Reshaping a minibinder against a Leisingera AAA family ATPase

The starting design was a helical minibinder of 72 residues that laid its first and third helices against an AAA family ATPase from Leisingera. All structures and binding effects described here were predicted by computation, and none was measured in a laboratory.

Target sequence, possibly a single domain of the protein: MKAAIILTGLPGSGKSALGHVLARQLSWPCLDRDDFLEALSVRAADATPEQRRRLEQECDRLFQTAAEALSHCVLVAQWQPRVGAAGFGTPAGWLQQYETLVEVHCACSAEVAAERFGSAKRRLEDLSSRGDVLKWLQVLEAGYPLQAGRLISVPCGLEFDAEQLGRALAAELAET

Starting binder sequence: SESSNENFRKKVKPLIKMILELVEEKEDLDDEELEEEAEKEAEEVLGENDEQYEELKAIFKAVAADIIKEFR

Predicted complex (target, then binder):
């Protein structure tokens, strides 16, 4: 039986850290799209915009290929939102192949995400103003959660017992 | 935390990089030969006793085949 847990939320929402905690509790592989992009980017330091676009597409395909090779996994990506931001993010349509699909959504406002995203990701200096970042995140916020499977929303910026959530998921999923 | 997931994550990037290097270096091999060479090199990096060894191996085989067909 094929099963996946996907992590959704804005950039800066903490979805990657949560995904790795959940994967640890489940003893499931955790695939993080950023790791695939980093590996591919080693040979693309001087990439043109067209080469960068092709690299992003190949990254998305390899991420999907890796996930499809597994019977169960935790998937961390910046998923293509339900609405808005056309062409942005990792395509999510292939997630429909999973018999068991859980979406764990890190609920974080665009304002909170912008503050955390700016302080943690200095490469956002390419977005030339904080107003541009906030506006972009507001567009993305409307596109999540994906509602791609059974939805669990968790608070962003508040400490919650992620390990207990992982243990609860592990117990639930072991029954299937 | 040095869980099995952290070890898993640490292996994925080097395996992808290895495949990319192999495709560049072994232009003479056909796809099937290249896949065999990639598997051989992966077995040297993946210890049989690695946690999640079978999952890493499955990912590697699928990803290698995909890269070989698309990056050449």
């Amino acid at each position: 039986m094929k099963a996946a847990i996907i992590l959704t939320g804005l950039p800066g929402s903490g979805k990657s850290a949560l995904g790795h905690v959940l994967a640890r509790q489940l003893s499931w592989p955790c695939l993080d799209r950023d790791d695939f992009l980093e590996a591919l980017s080693v040979r693309a330091a001087d990439a043109t915009p067209e080469q960068r676009r092709r690299l992003e597409q190949e990254c998305d395909r390899l991420f999907q290929t890796a996930a499809e090779a597994l019977s169960h996994c935790v998937l961390v990506a910046q998923w293509q939102p339900r609405v808005g931001a056309a062409g942005f993010g990792t395509p999510a349509g292939w997630l429909q192949q999973y018999e068991t699909l859980v979406e764990v959504h890190c609920a974080c406002s665009a304002e909170v995400a912008a503050e955390r995203f700016g302080s943690a990701k200095r490469r956002l200096e390419d977005l030339s103003s904080r107003g541009d970042v906030l506006k972009w995140l507001q567009v993305l916020e409307a596109g999540y959660p994906l509602q791609a499977g059974r939805l669990i929303s968790v608070p962003c910026g508040l400490e919650f017992d992620a390990e207990q959530l992982g243990r609860a998921l592990a117990a639930e999923l072991a029954e299937t | 935390s040095e869980s099995s997931n952290e070890n898993f994550r640490k292996k994925v990037k080097p395996l992808i990089k290895m495949i990319l290097e192999l495709v560049e270096e072994k232009e003479d091999l056909d796809d099937e030969e290249l896949e065999e060479e990639a598997e051989k090199e992966a077995e040297e990096v993946l210890g049989e006793n690695d946690e999640q060894y079978e999952e890493l191996k499955a990912i590697f085989k699928a990803v290698a085949a995909d890269i070989i067909k698309e990056f050449r």

Along the binder's first helix, F8, V12, I16 and L20 covered a nonpolar strip formed by target P29, L31, F36, A39 and L40. Beside it, binder R9 and K13 paired with the target's acidic D32, D35 and E38. On the third helix, I59, V63 and I67 rested against target L62, A66 and L70. Each step below altered the template, meaning the best design up to that point.

Consider first E24→D in the first helix and E70→L in the third. Relative to the starting design, predicted affinity was raised. Binder E24 had lacked a steady partner, whereas D24 formed a salt bridge with target R43. At binder position 70, glutamate had touched only target R61, but leucine also reached E58 and L62, plausibly burying more nonpolar surface. Either substitution could have been responsible, and both entered the template.

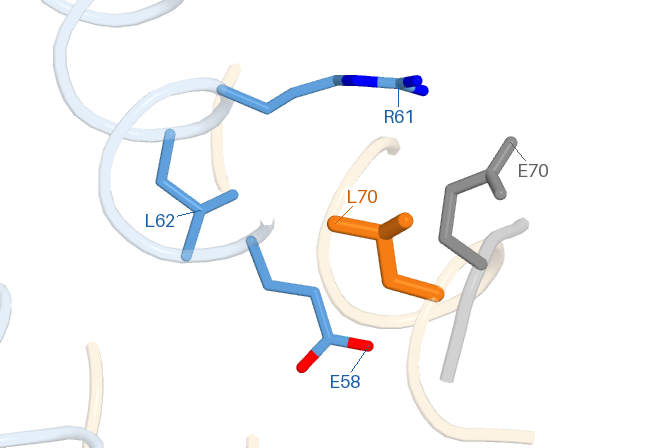
Binder E70→L beside target E58, R61 and L62, with the old side chain in gray, the new one in orange and target residues in blue. Dashes in these pictures mark polar contacts in a single prediction; the text follows the consensus of the predictions, so the two can differ.

Our calculations indicated that N5→E with K17→R, both in the first helix, was roughly neutral toward complex formation. E5 extended the asparagine's contact with target A23 to H20, R24 and C30. R17, replacing a lysine with no steady contact in this template, hydrogen-bonded to the backbone of target E38 and A39. Packing against target D35 and L62 was reduced elsewhere, perhaps offsetting these additions. The template stayed as it was.

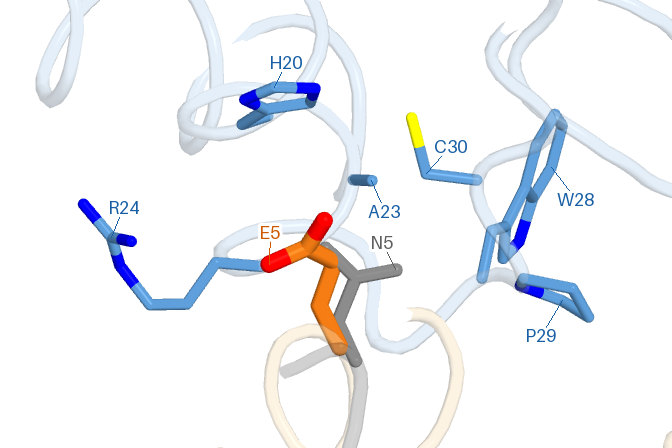
Binder N5→E near target H20, A23, R24 and C30.

All told, the variant carrying K13→M, Q52→E and L70→I was predicted to bind more weakly, and it was set aside. M13 still lay against target E38 but, being uncharged, lost the salt bridge. I70 no longer reached target L62, and the loop residue E52 gave up a faint contact with target S27, W28 and P29. Lost charge pairing was a likely contributor, especially as binder R9 also parted from target D32.

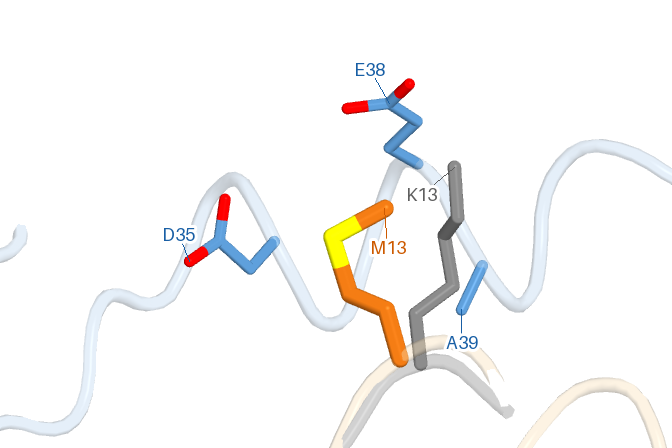
Binder K13→M with target D35, E38 and A39.

The model said that D24→E with D66→T weakened the interface, so neither was kept. E24 preserved the salt bridge to target R43. On the third helix, T66 still touched target L62 but lost the aspartate's packing and hydrogen bond with T65. That was the visible loss, although the longer acid at position 24 may have carried its own cost.

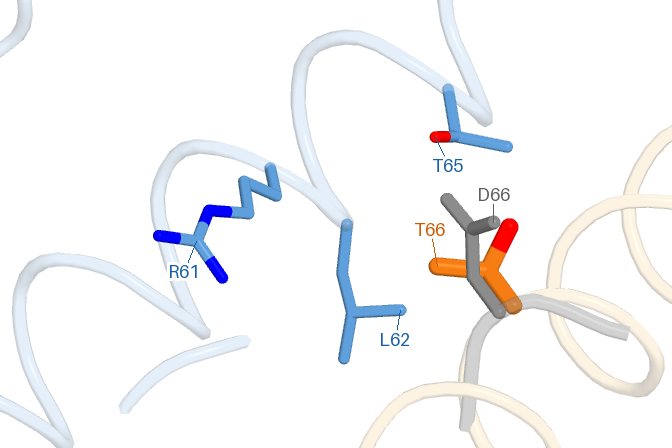
Binder D66→T with target R61, L62 and T65.

When introduced into the template, F8→Y, V23→I and A58→V greatly impaired predicted binding and were discarded. F8 had packed against target P29 and L31, whereas Y8 retained only P29, suggesting that a hydroxyl suited this nonpolar site poorly. I23, like the valine before it, made no steady target contact. V58 pressed more closely on target A69, while nearby binder E55 lost target L70, so added bulk could also have disturbed the fit.

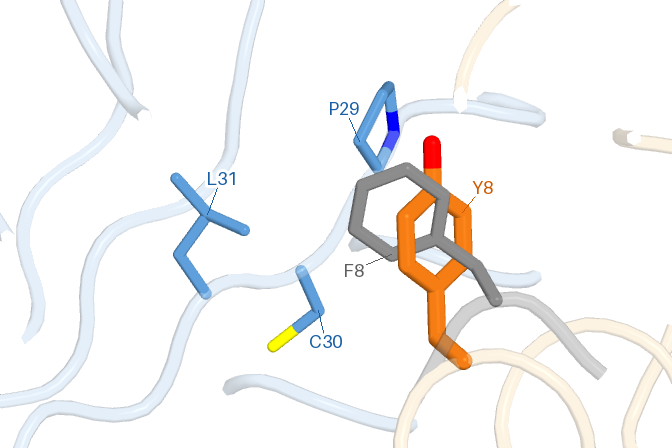
Binder F8→Y with target P29, C30 and L31.

The predicted effect of V12→M, L20→Y and D66→N on binding, judged against the template, was a large reduction. The original residues had touched target F36, L40 and R43 from the first helix, and L62 and T65 from the third. The variant could not be placed reliably on the target, so no new contacts were available to explain the result. Crowding of target F36 by the longer M12 was only a conjecture. The template was retained.

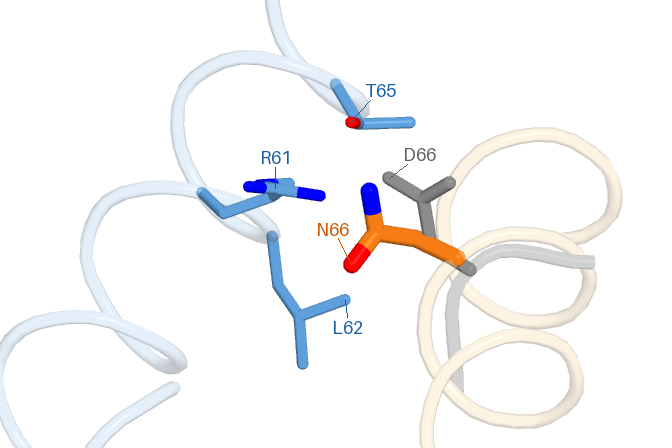
Binder D66→N near target R61, L62 and T65, with the variant laid onto the earlier design's pose.

Consider next K17→R with I59→V. Relative to the template, computed affinity rose, and both were carried forward. Where lysine had been unengaged, R17 packed against target A39 and V42 and hydrogen-bonded to S41 and the backbone of E38 and A39. Arginine's broad guanidinium group is well suited to sharing hydrogen bonds in this way. The smaller V59 kept the third helix's contacts with target A66 and L70. Because R17 had earlier been part of a neutral pair, it could not be given sole credit.

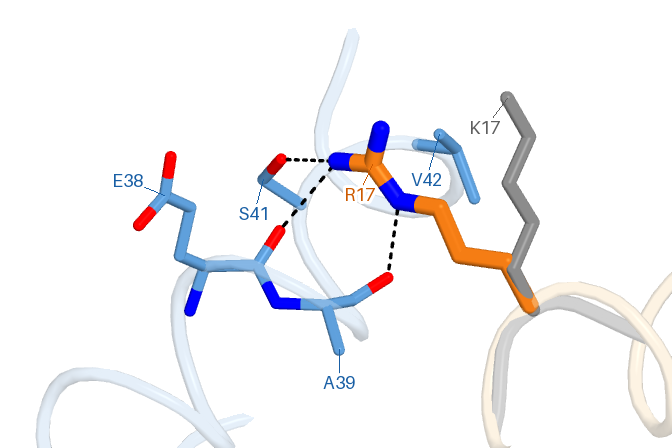
Binder K17→R with target E38, A39, S41 and V42.

The calculations indicated that N5→R, E51→A and F71→M disfavored complex formation, and they were dropped. R5 exchanged glancing contacts with target H20 and R24 for a hydrogen bond to S27, which loop position 51 ceased to brush. Near the end of the third helix, F71 had spanned target L40, L55 and E58, but M71 reached only L40. The aromatic ring probably filled this space better, although binder R17 and Q52 also lost hydrogen bonds.

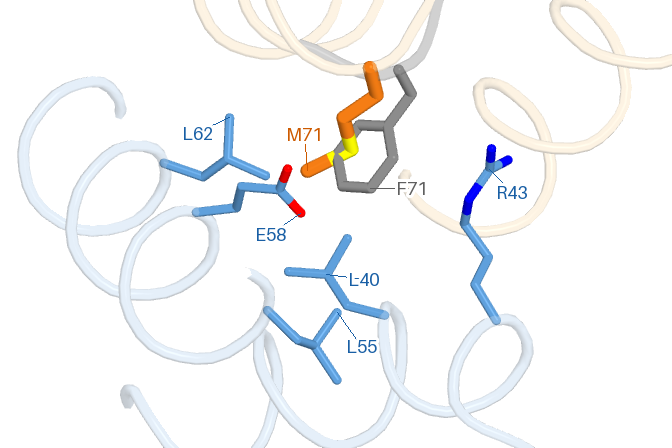
Binder F71→M among target L40, R43, L55, E58 and L62.

Overall, the D24→G and D66→H variant was expected to bind more weakly, and the template stood. H66 kept the hydrogen bond to target T65 and packed against R61 and L62, but the salt bridge to R61 disappeared. G24 gave up the salt bridge to target R43. Glycine also tends to destabilize helices, which may have added to the cost.

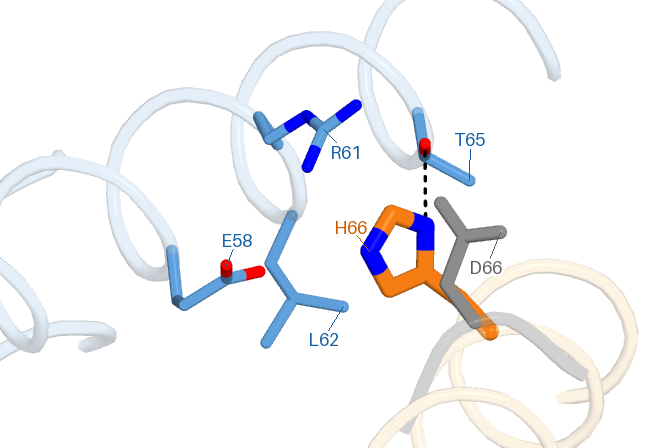
Binder D66→H with target E58, R61, L62 and T65.

According to the model, V63→L with F71→I left the interface about as strong as before. On the third helix, L63 traded valine's contact with target A66 for F36 and L62. I71 lost the ring's packing and merely grazed target R43 and E58. A gain at one site may have balanced a loss at the other, and neither was adopted.

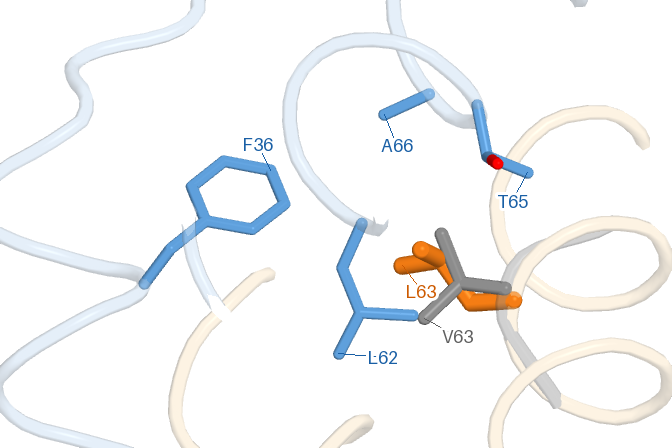
Binder V63→L with target F36, L62, T65 and A66.

Introduced together, Q52→I and E55→K impaired modelled binding and were not retained. Isoleucine, having no polar side-chain group, lost the loop's hydrogen bond to the backbone of target S27, along with its contact with P29. On the third helix, K55 still touched target P29 but no longer target L70. Either the reduced contact or the charge reversal could have loosened this edge of the interface.

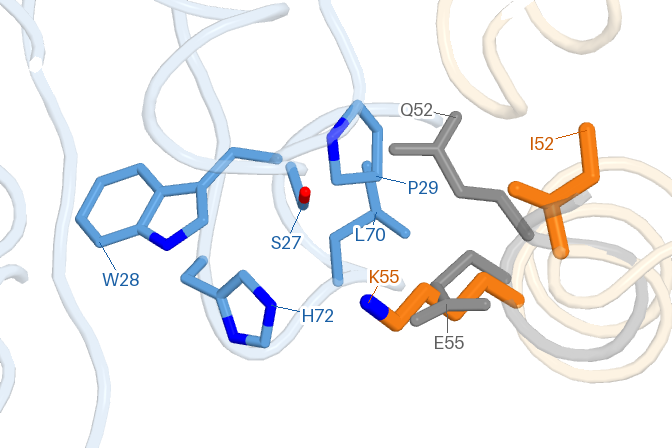
Binder E55→K and Q52→I with target S27, W28, P29, L70 and H72.

The computed effect of Q52→G and D66→A on binding was about neutral, leaving the template unchanged. G52 also lost the hydrogen bond to target S27. A66 surrendered the salt bridge to target R61 and the hydrogen bond to T65, and scarcely reached the surface. These polar contacts therefore seemed dispensable, though a new hydrogen bond from binder E55 to target H72 may have compensated.

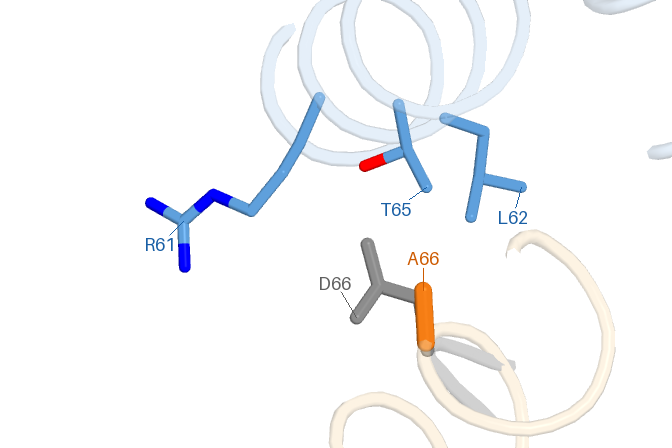
Binder D66→A with target R61, L62 and T65.

Now consider N5→E, D50→P and D66→L. Predicted affinity was raised over the template, and all three were carried forward. N5 had only grazed target H20 and R24, whereas E5 hydrogen-bonded to H20, formed a salt bridge with R24 and packed against A23. L66 replaced aspartate's polar contacts with packing across target R61, L62 and T65, whose carbon atoms offered a plausible seat for leucine. P50 made no steady target contact but might have stiffened its loop. The gain came even though binder R9 lost its salt bridges and lay near the like-charged target R24. Since N5→E had also appeared in a neutral step, its share remained uncertain.

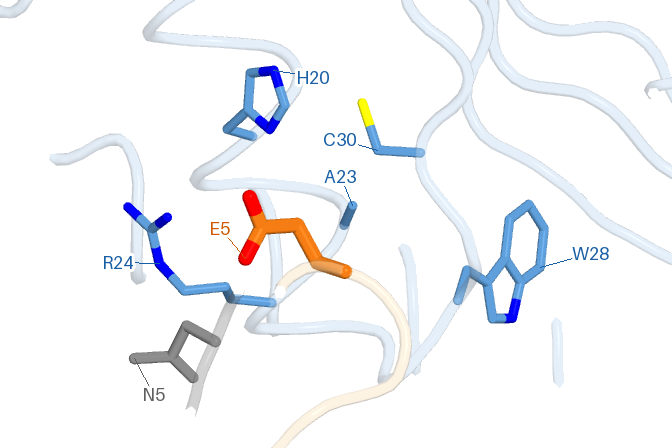
Binder N5→E near target H20, A23 and R24, with the old binder laid onto the new pose.

Our calculations indicated that K13→N with E55→Q disfavored formation of the complex, and the pair was set aside. K13 had formed salt bridges with target D35 and E38, but the short, neutral asparagine touched only A39. Q55 kept its packing against target P29 and L70 but lost the hydrogen bond to H72. Both substitutions removed a charge, and either could have mattered.

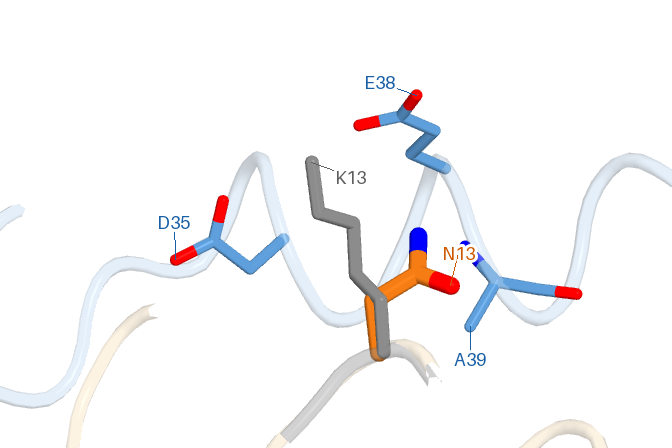
Binder K13→N with target D35, E38 and A39.

On balance, the L20→Y and L70→K variant was predicted to bind much like the template, which was kept. Y20 preserved leucine's contact with target L40, packed against R43 and hydrogen-bonded to E58. Binder K70 lost the contact with target E58, and binder F71 shifted from target L40 and L55 toward R61 and L62. Tyrosine could evidently be accommodated at position 20, at least in this setting.

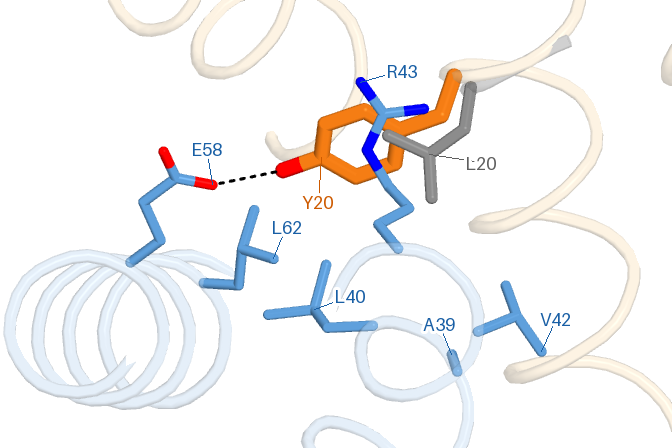
Binder L20→Y near target L40, R43 and E58.

The model said that K13→Y, L66→H and I67→M greatly weakened the interface, and none was kept. Y13 lay against target E38 and A39 without lysine's salt bridges. H66 retained leucine's neighbors and added a hydrogen bond to target T65, while M67, like isoleucine, touched target L62. The missing charge at position 13 was the clearest change, though a poorer fit along the third helix could not be excluded.

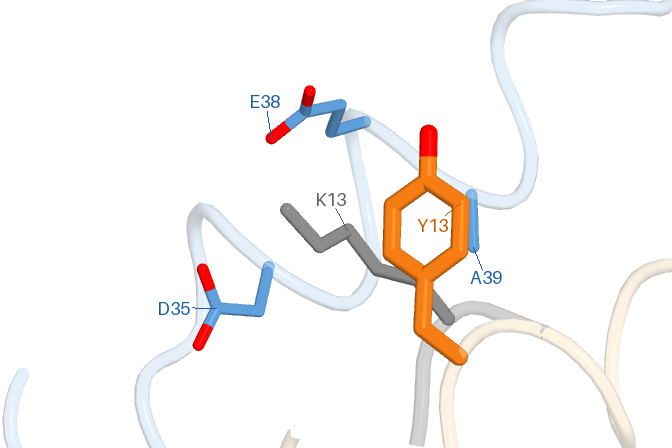
Binder K13→Y with target D35, E38 and A39.

When placed in the template, E5→W, K13→N and R17→Y severely impaired predicted binding and were discarded. W5 left target H20, A23 and R24 for S27, W28 and P29. N13 again touched only target A39, and Y17 kept target V42 but lost A39 and the hydrogen bond to the E38 backbone. The new aromatic packing apparently could not replace the first helix's polar contacts.

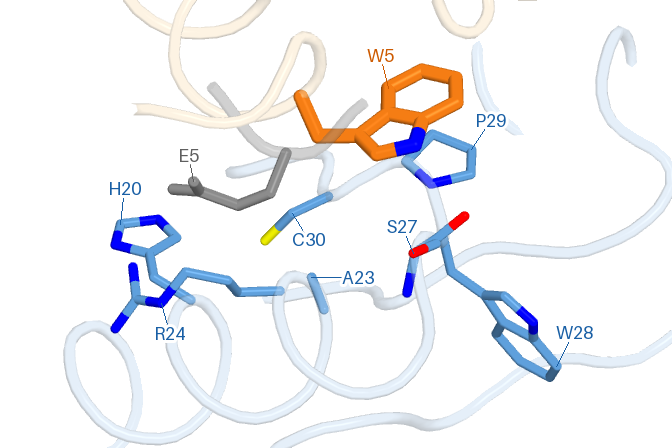
Binder E5→W near target H20, A23, R24, S27, W28 and P29.

The best design overall was thus the template formed in the thirteenth step, carrying N5→E, K17→R, E24→D, D50→P, I59→V, D66→L and E70→L. It was predicted to bind far better than the starting design, and its interface was modelled with confidence.

Final binder sequence: SESSEENFRKKVKPLIRMILELVDEKEDLDDEELEEEAEKEAEEVLGENPEQYEELKAVFKAVAALIIKLFR

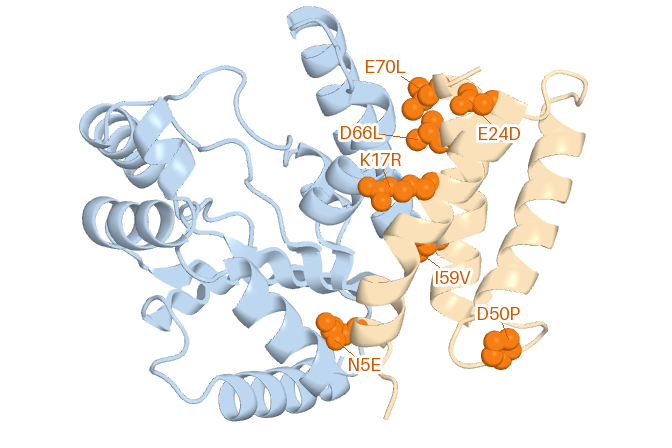
The whole final complex, with the target in pale blue, the binder in pale orange and side chains that differ from the start as orange spheres.

Because substitutions always came in groups, preferences at single positions remained inferences. The predictions favored a nonpolar center, with binder F8, V12, I16 and L20 on the strip around target L31, F36 and L40, and binder V59, V63, L66 and I67 along the target helix bearing L62 and A66. Phenylalanine at binder position 71 packed more broadly than methionine or isoleucine, while leucine at binder position 70 appeared less essential.

Around that center, the predictions favored matched polar side chains: glutamate at 5 for target H20 and R24, lysine at 13 for target D35 and E38, arginine at 17 for the target backbone, aspartate at 24 for target R43, and glutamate at 55 near target H72. They argued against replacing binder K13, D24 or E55, since every variant that did so fared worse, and for caution with larger residues at 8 and 12 or with threonine, asparagine or histidine at 66.